# Substitutions in a minibinder against a hemerythrin-like domain-containing protein

The target was a hemerythrin-like domain-containing protein from Actinomycetes.

Target sequence: MTNANEVAGRLFLEFKAVHDRIRSDIARCRRLAADAAAGADASALRAGVDQLRSNGLLFQLRVNCLQACGFVHMHHRGEDAMLFPSVRAAAPELSAVVDKLEADHRVVSDLLDEVESAATGVARDQKSRQRLADALESLSGHLLQHLSYEEKMLAPVINNWKRWPFYG

Starting binder sequence: SEREKRRAARLFMRNLRLYFRVAAALDEVNDMEDSDDVRRRRSRAWTILNTLMKTMMLLIKIDQ

Predicted complex (target, then binder):
């Protein structure tokens, strides 16, 4: 959503599209975790055919969580290595903002590690599923706030760029 | 070298755009009725996304 004073440039739209994919991936993980908790697995355990569907649900939950976490890890490392140094160079007045964003990445990294650990251990038992659900909620809370703040604070500097400065 | 860093950054972005195309295809497969074919397509898409992610991680190291 934009108006003439807030028209996003091409690079910022590309940047935000990455964040929107992350938001979508996290939302999917939360839906799969809720589906697992709603008893689809219990029904499958009592019926052979439903057991195959239940195994597929747990497999999808695990794969989606591991892939989403891996992507966020990669995205944040790319930002730390390429984008954030470019922001500091172009807008030194934003150095404190970048410091906070880098600190957020370290917090989010720990939360991603917990989701990955919980996803690796997710099984039919309620405790393993609850552990993953709790980890996803903690991650989601911090990650979504971080993404929104980053977009708000970096939009002006990114909108000034016609090409990514880390291209040289 | 600086030339190598610029090339790595451009390749990183090319891989990211390809990642998005594959991810979009996976989203479509995820909406399909379950079948052996759908499961194979999903598995292939996940493998490609994983490879692209690993490649992008390597390119970040070259840029540093």
């Amino acid at each position: 959503m934009t108006n003439a004073n807030e028209v996003a440039g091409r690079l910022f739209l590309e940047f935000k599209a990455v964040h929107d994919r992350i938001r979508s991936d996290i939302a999917r993980c939360r839906r799969l975790a809720a589906d697992a908790a709603a008893g689809a697995d219990a029904s499958a355990l009592r019926a052979g055919v439903d057991q195959l569907r239940s195994n597929g649900l747990l497999f999808q939950l695990r794969v989606n969580c591991l892939q989403a976490c891996g992507f966020v890890h990669m995205h944040h490392r790319g930002e730390d290595a390429m984008l954030f140094p470019s922001v500091r160079a172009a807008a030194p007045e934003l150095s404190a903002v970048v410091d906070k964003l880098e600190a957020d990445h370290r917090v989010v990294s720990d939360l991603l590690d917990e989701v990955e650990s919980a996803a690796t251990g997710v099984a039919r038992d309620q405790k393993s599923r609850q552990r993953l659900a709790d980890a996803l909620e903690s991650l989601s809370g911090h990650l979504l706030q971080h993404l929104s703040y980053e977009e708000k604070m970096l939009a002006p500097v990114i909108n000034n760029w016609k090409r990514w400065p880390f291209y040289g | 070298s600086e030339r190598e860093k610029r090339r790595a950054a451009r390749l990183f972005m090319r891989n990211l755009r390809l990642y998005f195309r594959v991810a979009a295809a996976l989203d479509e497969v995820n909406d399909m009725e379950d079948s052996d074919d759908v499961r194979r397509r999903r598995s292939r898409a996940w493998t490609i996304l994983n490879t692209l992610m690993k490649t992008m991680m390597l390119l970040i190291k070259i840029d540093q």

All structures and effects described here were predicted, and none came from measurement.

1. W46T, in the binder's second helix, was predicted to be neutral against the starting design, which remained the reference. Tryptophan had rested against target V63, N64 and Q67, whereas threonine only grazed Q67. The large ring apparently contributed less than its contacts suggested.

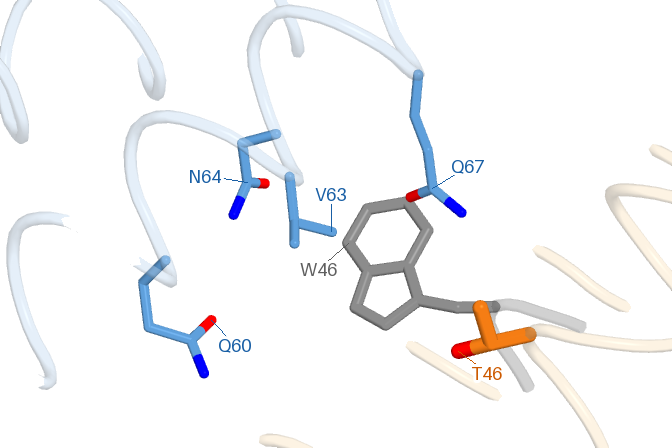
W46T, with the old side chain in gray, the new one in orange, and target Q60, V63, N64 and Q67 in blue. These views use one predicted model apiece and draw its polar contacts as dashes; some don't hold up in repeat predictions, and the text doesn't count them.

2. With M53N, also in helix 2, predicted binding was stronger, and this variant became the reference. Methionine had lain across target G70, F71 and M74. Asparagine kept the M74 contact and hydrogen-bonded to the backbone of G70, perhaps because glycine leaves its backbone accessible to a compact side chain. Elsewhere, binder N30 met target R28, and binder W46 traded target Q67 for F59.

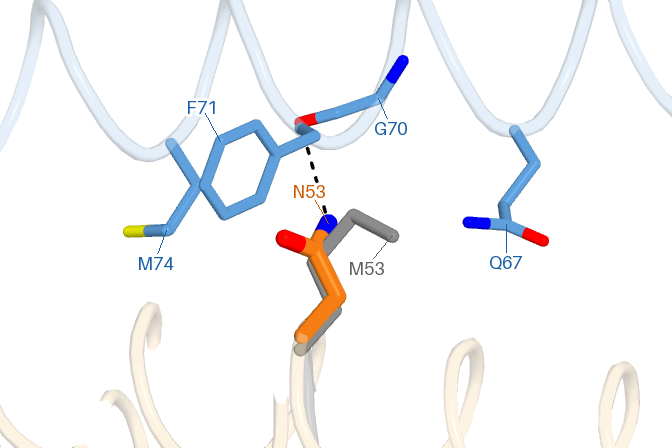
M53N beside target Q67, G70, F71 and M74.

3. A9E, in helix 1, was predicted to be strongly deleterious and was dropped. Alanine had sat against target F166. The variant could not be placed reliably on the target, so its contacts were unknown, but a longer, charged side chain plausibly fitted poorly against that aromatic ring.

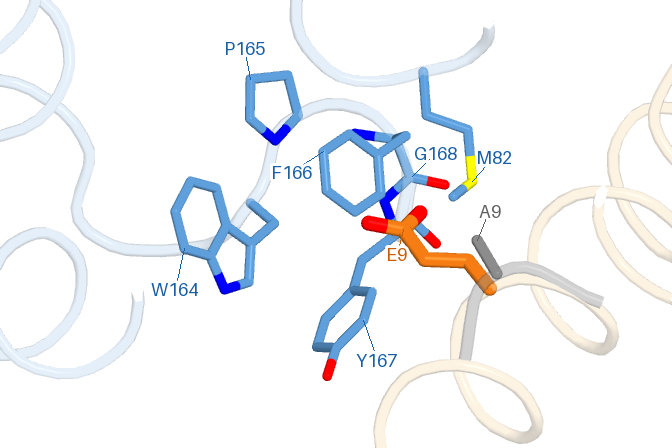
A9E laid onto the reference pose, near target M82, W164, F166 and Y167.

4. Combining W46H and N53I in helix 2 gave what was expected to be a stronger binder, and both were carried forward. Histidine kept tryptophan's contact with target V63, gave up F59 and Q60, and hydrogen-bonded to Q67. Isoleucine exchanged asparagine's backbone hydrogen bond and target M74 contact for packing against G70 and F71, a reasonable setting for a nonpolar side chain. Binder R42 also came near the like-charged target R28. Neither substitution could be credited alone.

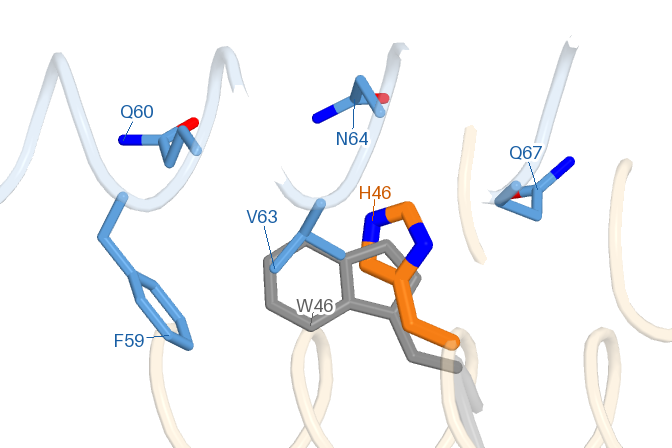
W46H among target F59, Q60, V63, N64 and Q67.

5. Y19L, in helix 1, made predicted binding much weaker, so tyrosine stayed. Both side chains contacted target F71, but the variant lost the contact between binder L16 and F71 and a hydrogen bond from binder N30 to target R28. Binder R42 also moved away from R28. The aromatic ring may have held the helix in a position that leucine could not support.

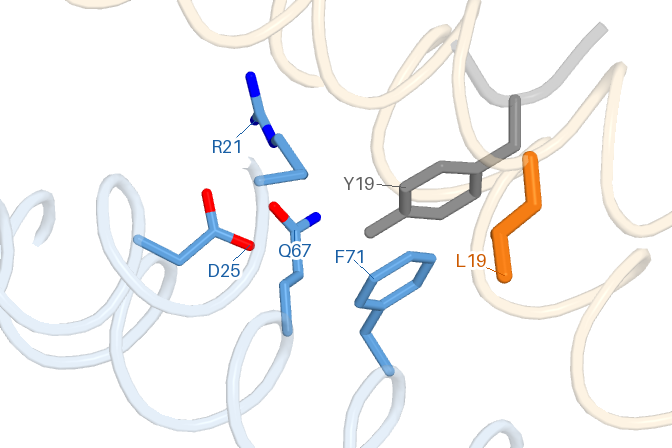
Y19L with target R21, D25, Q67 and F71.

6. The helix 1 pair R6E and F12M was predicted to be deleterious and was not kept. Arginine had lain against target Y167 and G168, while glutamate merely brushed Y167. Phenylalanine had covered target M74 and M82, while methionine hardly reached M74. Binder A9 also shifted from target F166 to Y167. Thinner packing at either substituted site could have explained the result.

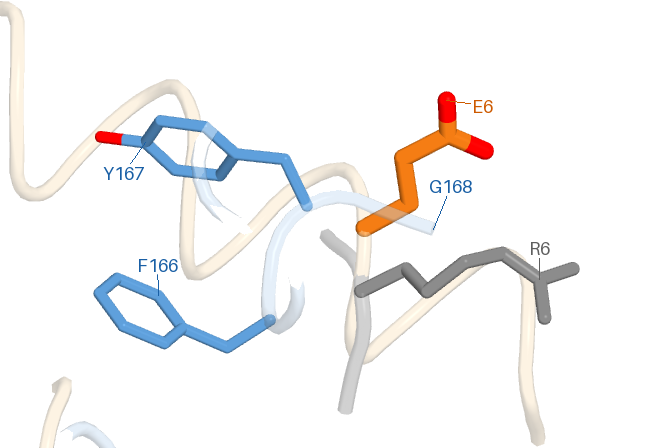
R6E next to target F166, Y167 and G168.

7. A variant carrying L49H in helix 2 and Q64F at the binder's C-terminus was expected to be a weaker binder, and the reference stood. Histidine kept leucine's packing against target Q67 and added a hydrogen bond, while phenylalanine extended glutamine's contact with target A81 to M82. However, binder I60 lost target M74, and binder D63 lost M82. The new contacts may have come at the expense of existing ones.

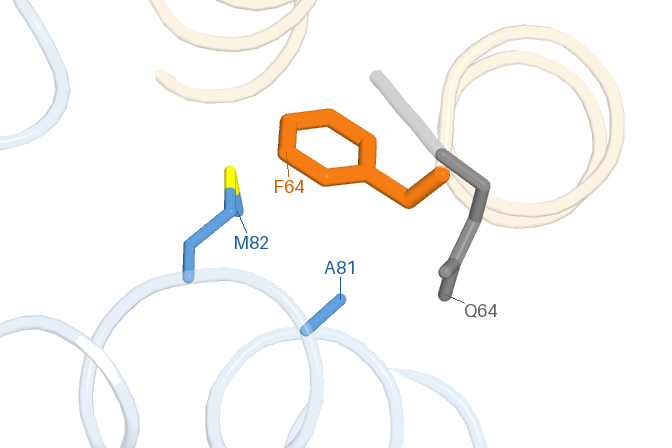
Q64F alongside target A81 and M82.

8. F20L in helix 1, together with D63I in helix 2, was predicted to be beneficial, giving a new reference. Leucine held on to target V18 and R21 but not A17. Nearby, binder L16 gained target V18, and binder R17 formed a salt bridge with target E14. Isoleucine contacted target M82, as aspartate had. The smaller leucine may have let helix 1 settle, or isoleucine may have suited methionine better, but the effects were not separated.

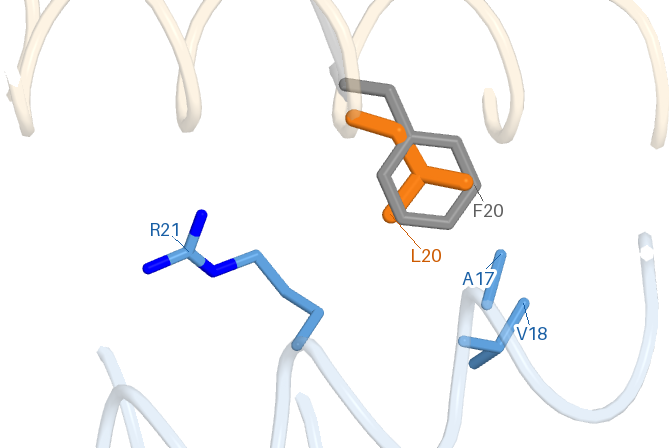
F20L facing target A17, V18 and R21.

9. R6T and R17N, both in helix 1, left predicted binding about the same and were not adopted. Threonine retained target Y167 but not G168. Asparagine made no lasting contact, giving up arginine's salt bridge to target E14 and hydrogen bond to Y167. Those polar links seemed dispensable, as they often are when water competes for them.

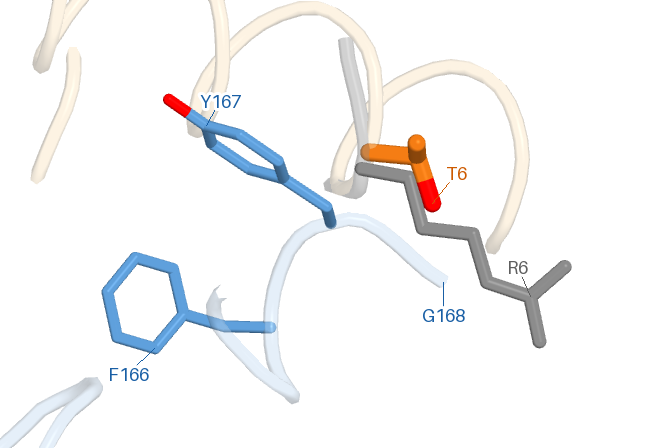
R6T near target F166, Y167 and G168.

10. N50D, in helix 2, was predicted to be neutral, leaving the reference unchanged. Asparagine and aspartate each only skimmed target Q67, so the added charge probably had little to act on.

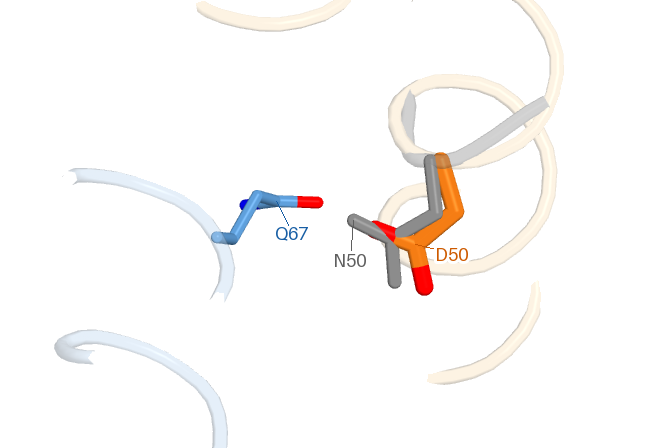
N50D shown with target Q67.

11. With A9P in helix 1 and Q64M at the C-terminus, the variant was expected to be a comparable binder and was set aside. Proline kept alanine's contact with target F166 and added Y167, while methionine, like glutamine, touched target A81. Binder R6 lost target Y167 and G168, binder M13 gained target E14, and binder R10 approached the like-charged target R163. Proline's compact, nonpolar ring may explain why it was tolerated where glutamate was not.

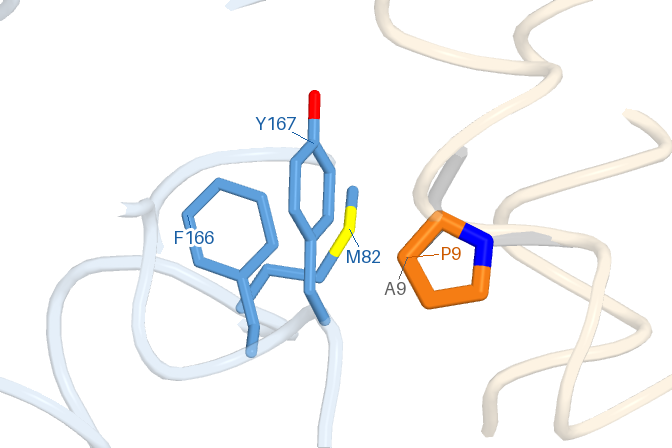
A9P beside target M82, F166 and Y167.

12. M13I in helix 1 plus N50K in helix 2 was predicted to be neutral, and neither was retained. Isoleucine met the same target aromatics as methionine, W164, F166 and Y167, suggesting that either hydrophobic side chain could serve. Lysine, like asparagine, scarcely reached target Q67. Binder Y19 took over from H46 in hydrogen-bonding to Q67, and binder R17 lost its bond to Y167.

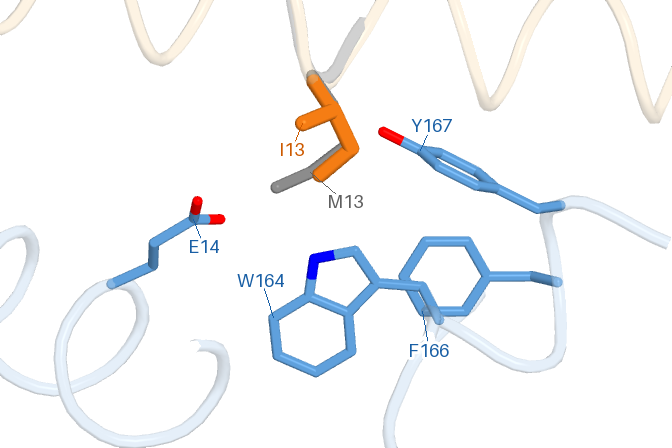
M13I with target E14, W164, F166 and Y167.

13. After R10V in helix 1 and M57D in helix 2, predicted binding was essentially unchanged, and so the reference stayed. Valine preserved arginine's contact with target Y167. Aspartate still touched target M74 and replaced methionine's packing against target R77 with a salt bridge. The cost of stripping water from the charges may have offset their attraction.

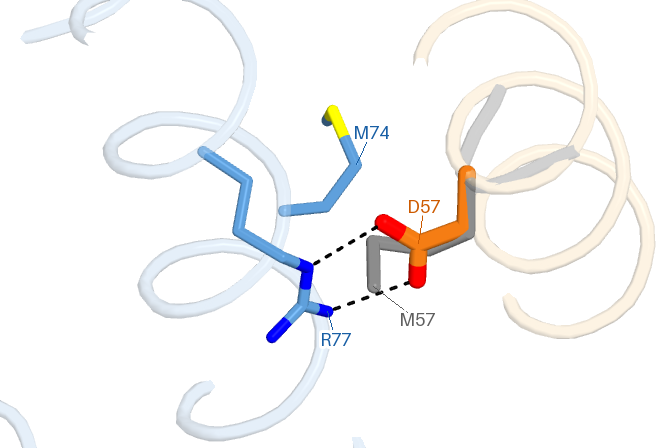
M57D next to target M74 and R77.

14. H46N and L58K, both in helix 2, were predicted to be neutral together and were not carried forward. Histidine's packing against target V63 and hydrogen bond to Q67 dwindled to glancing contacts, and binder N30 lost its hydrogen bond to target R28. Neither side chain at binder position 58 engaged the target steadily. The lost bonds apparently counted for little.

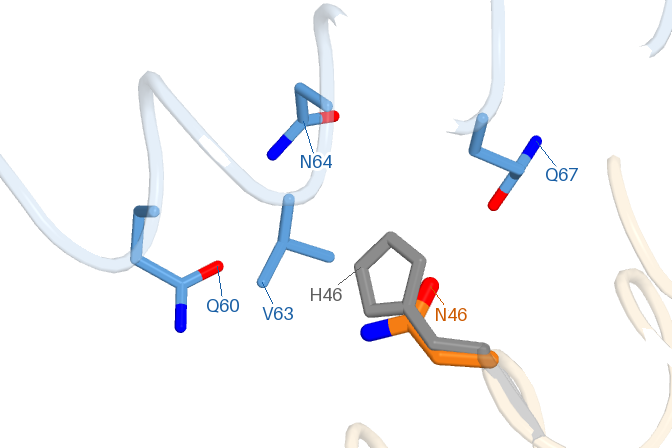
H46N among target Q60, V63, N64 and Q67.

15. H46R alone left predicted binding similar, so histidine remained. Arginine kept the target V63 contact and hydrogen-bonded to target Q60 instead of Q67, while binder N30 again lost its bond to target R28. This largely polar patch seemed to accept quite different partners.

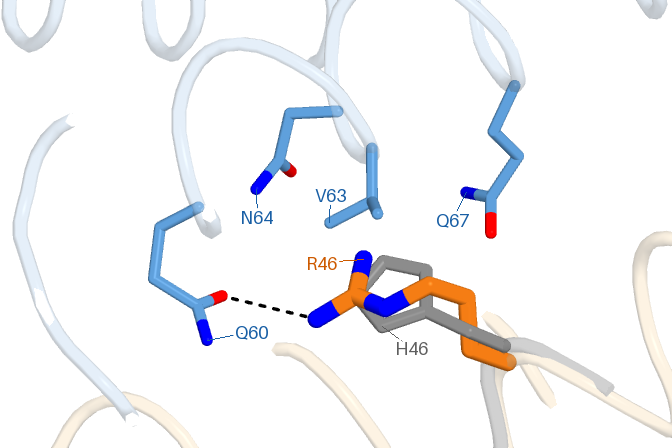
H46R facing target Q60, V63, N64 and Q67.

16. D27G in helix 1 with I63E in helix 2 was predicted to be neutral, and the reference was kept. Glycine removed the salt bridge to target R21. Glutamate contacted target M82 as isoleucine had, and binder Q64 gained a hydrogen bond to target R77. Unless opposing effects cancelled, neither the salt bridge nor a hydrophobic residue at binder position 63 was essential.

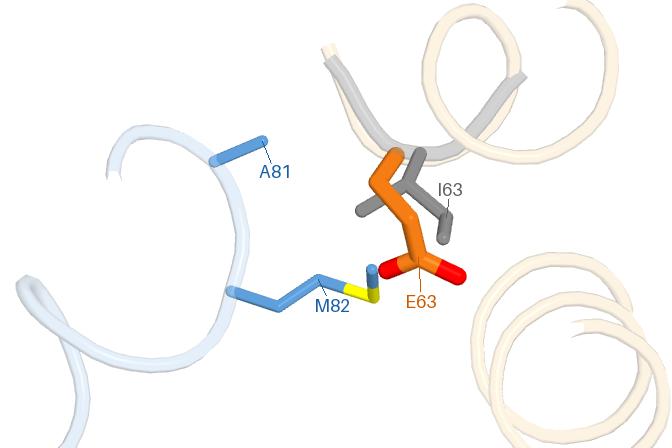
I63E alongside target A81 and M82.

17. R6V, in helix 1, was expected to give an equivalent binder and was not taken up. Valine lay against target Y167 and G168 just as arginine had, suggesting that this contact needed no positive charge.

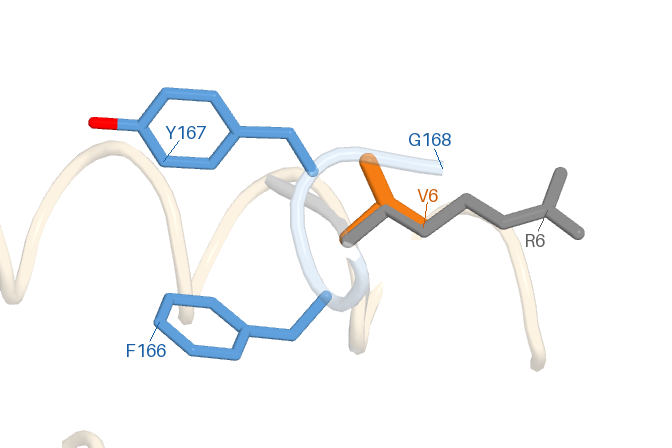
R6V beside target F166, Y167 and G168.

18. A9G, in helix 1, was predicted to be neutral, and alanine stayed. Its packing against target F166 gave way to faint contacts with F166 and Y167, while binder Y19 gained target R21. Removing the methyl group was apparently far easier to accommodate than introducing glutamate.

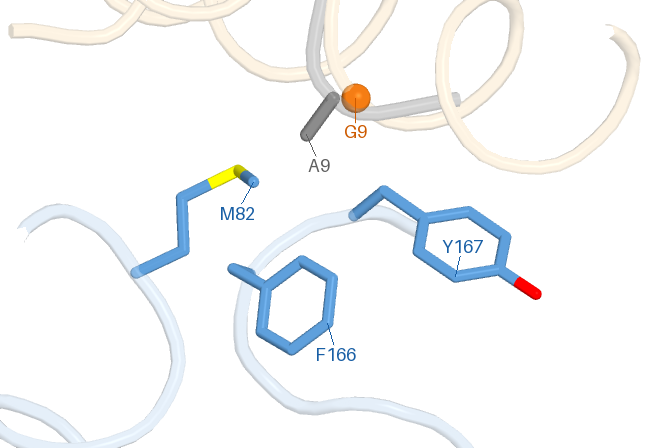
A9G near target M82, F166 and Y167.

The best design overall was variant 8, which carried F20L, W46H, M53I and D63I relative to the start. Its predicted binding was much stronger than the starting design's, and its interface was modelled with confidence.

Final binder sequence: SEREKRRAARLFMRNLRLYLRVAAALDEVNDMEDSDDVRRRRSRAHTILNTLIKTMMLLIKIIQ

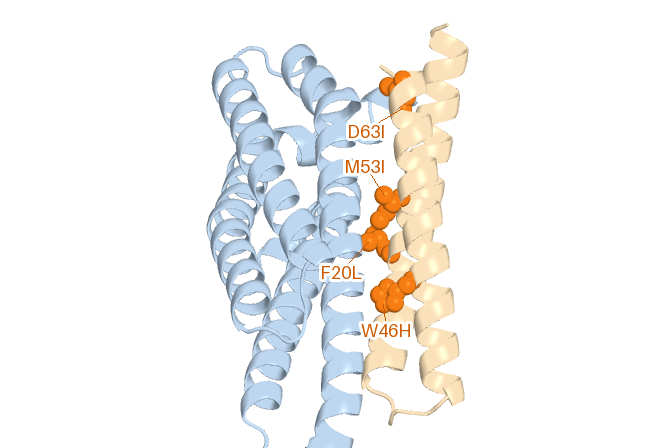
The final complex, with the target in pale blue, the binder in pale orange, and side chains that differ from the start as orange spheres.

Overall, the predictions favored nonpolar packing from both binder helices. Around target V18, G70 and F71, that meant aromatic Y19 supported by aliphatic L16, L20 and I53, although L20 and I53 each arrived with a second substitution. The target's aromatic patch of W164, F166 and Y167 suited a small, uncharged residue at binder position 9 and a hydrophobic one at 13. Binder F12, M56 and I60 supplied hydrophobic cover for the target stretch from M74 to M82, though none was varied alone.

Binder positions 10, 17, 27, 46, 50, 57 and 63 tolerated the alternatives tried, and position 6 accepted valine or threonine. Extra hydrogen bonds and salt bridges were no reliable route to stronger predicted binding. The predictions most clearly disfavored glutamate at binder position 9 and leucine in place of Y19, followed by the pairs R6E with F12M and L49H with Q64F.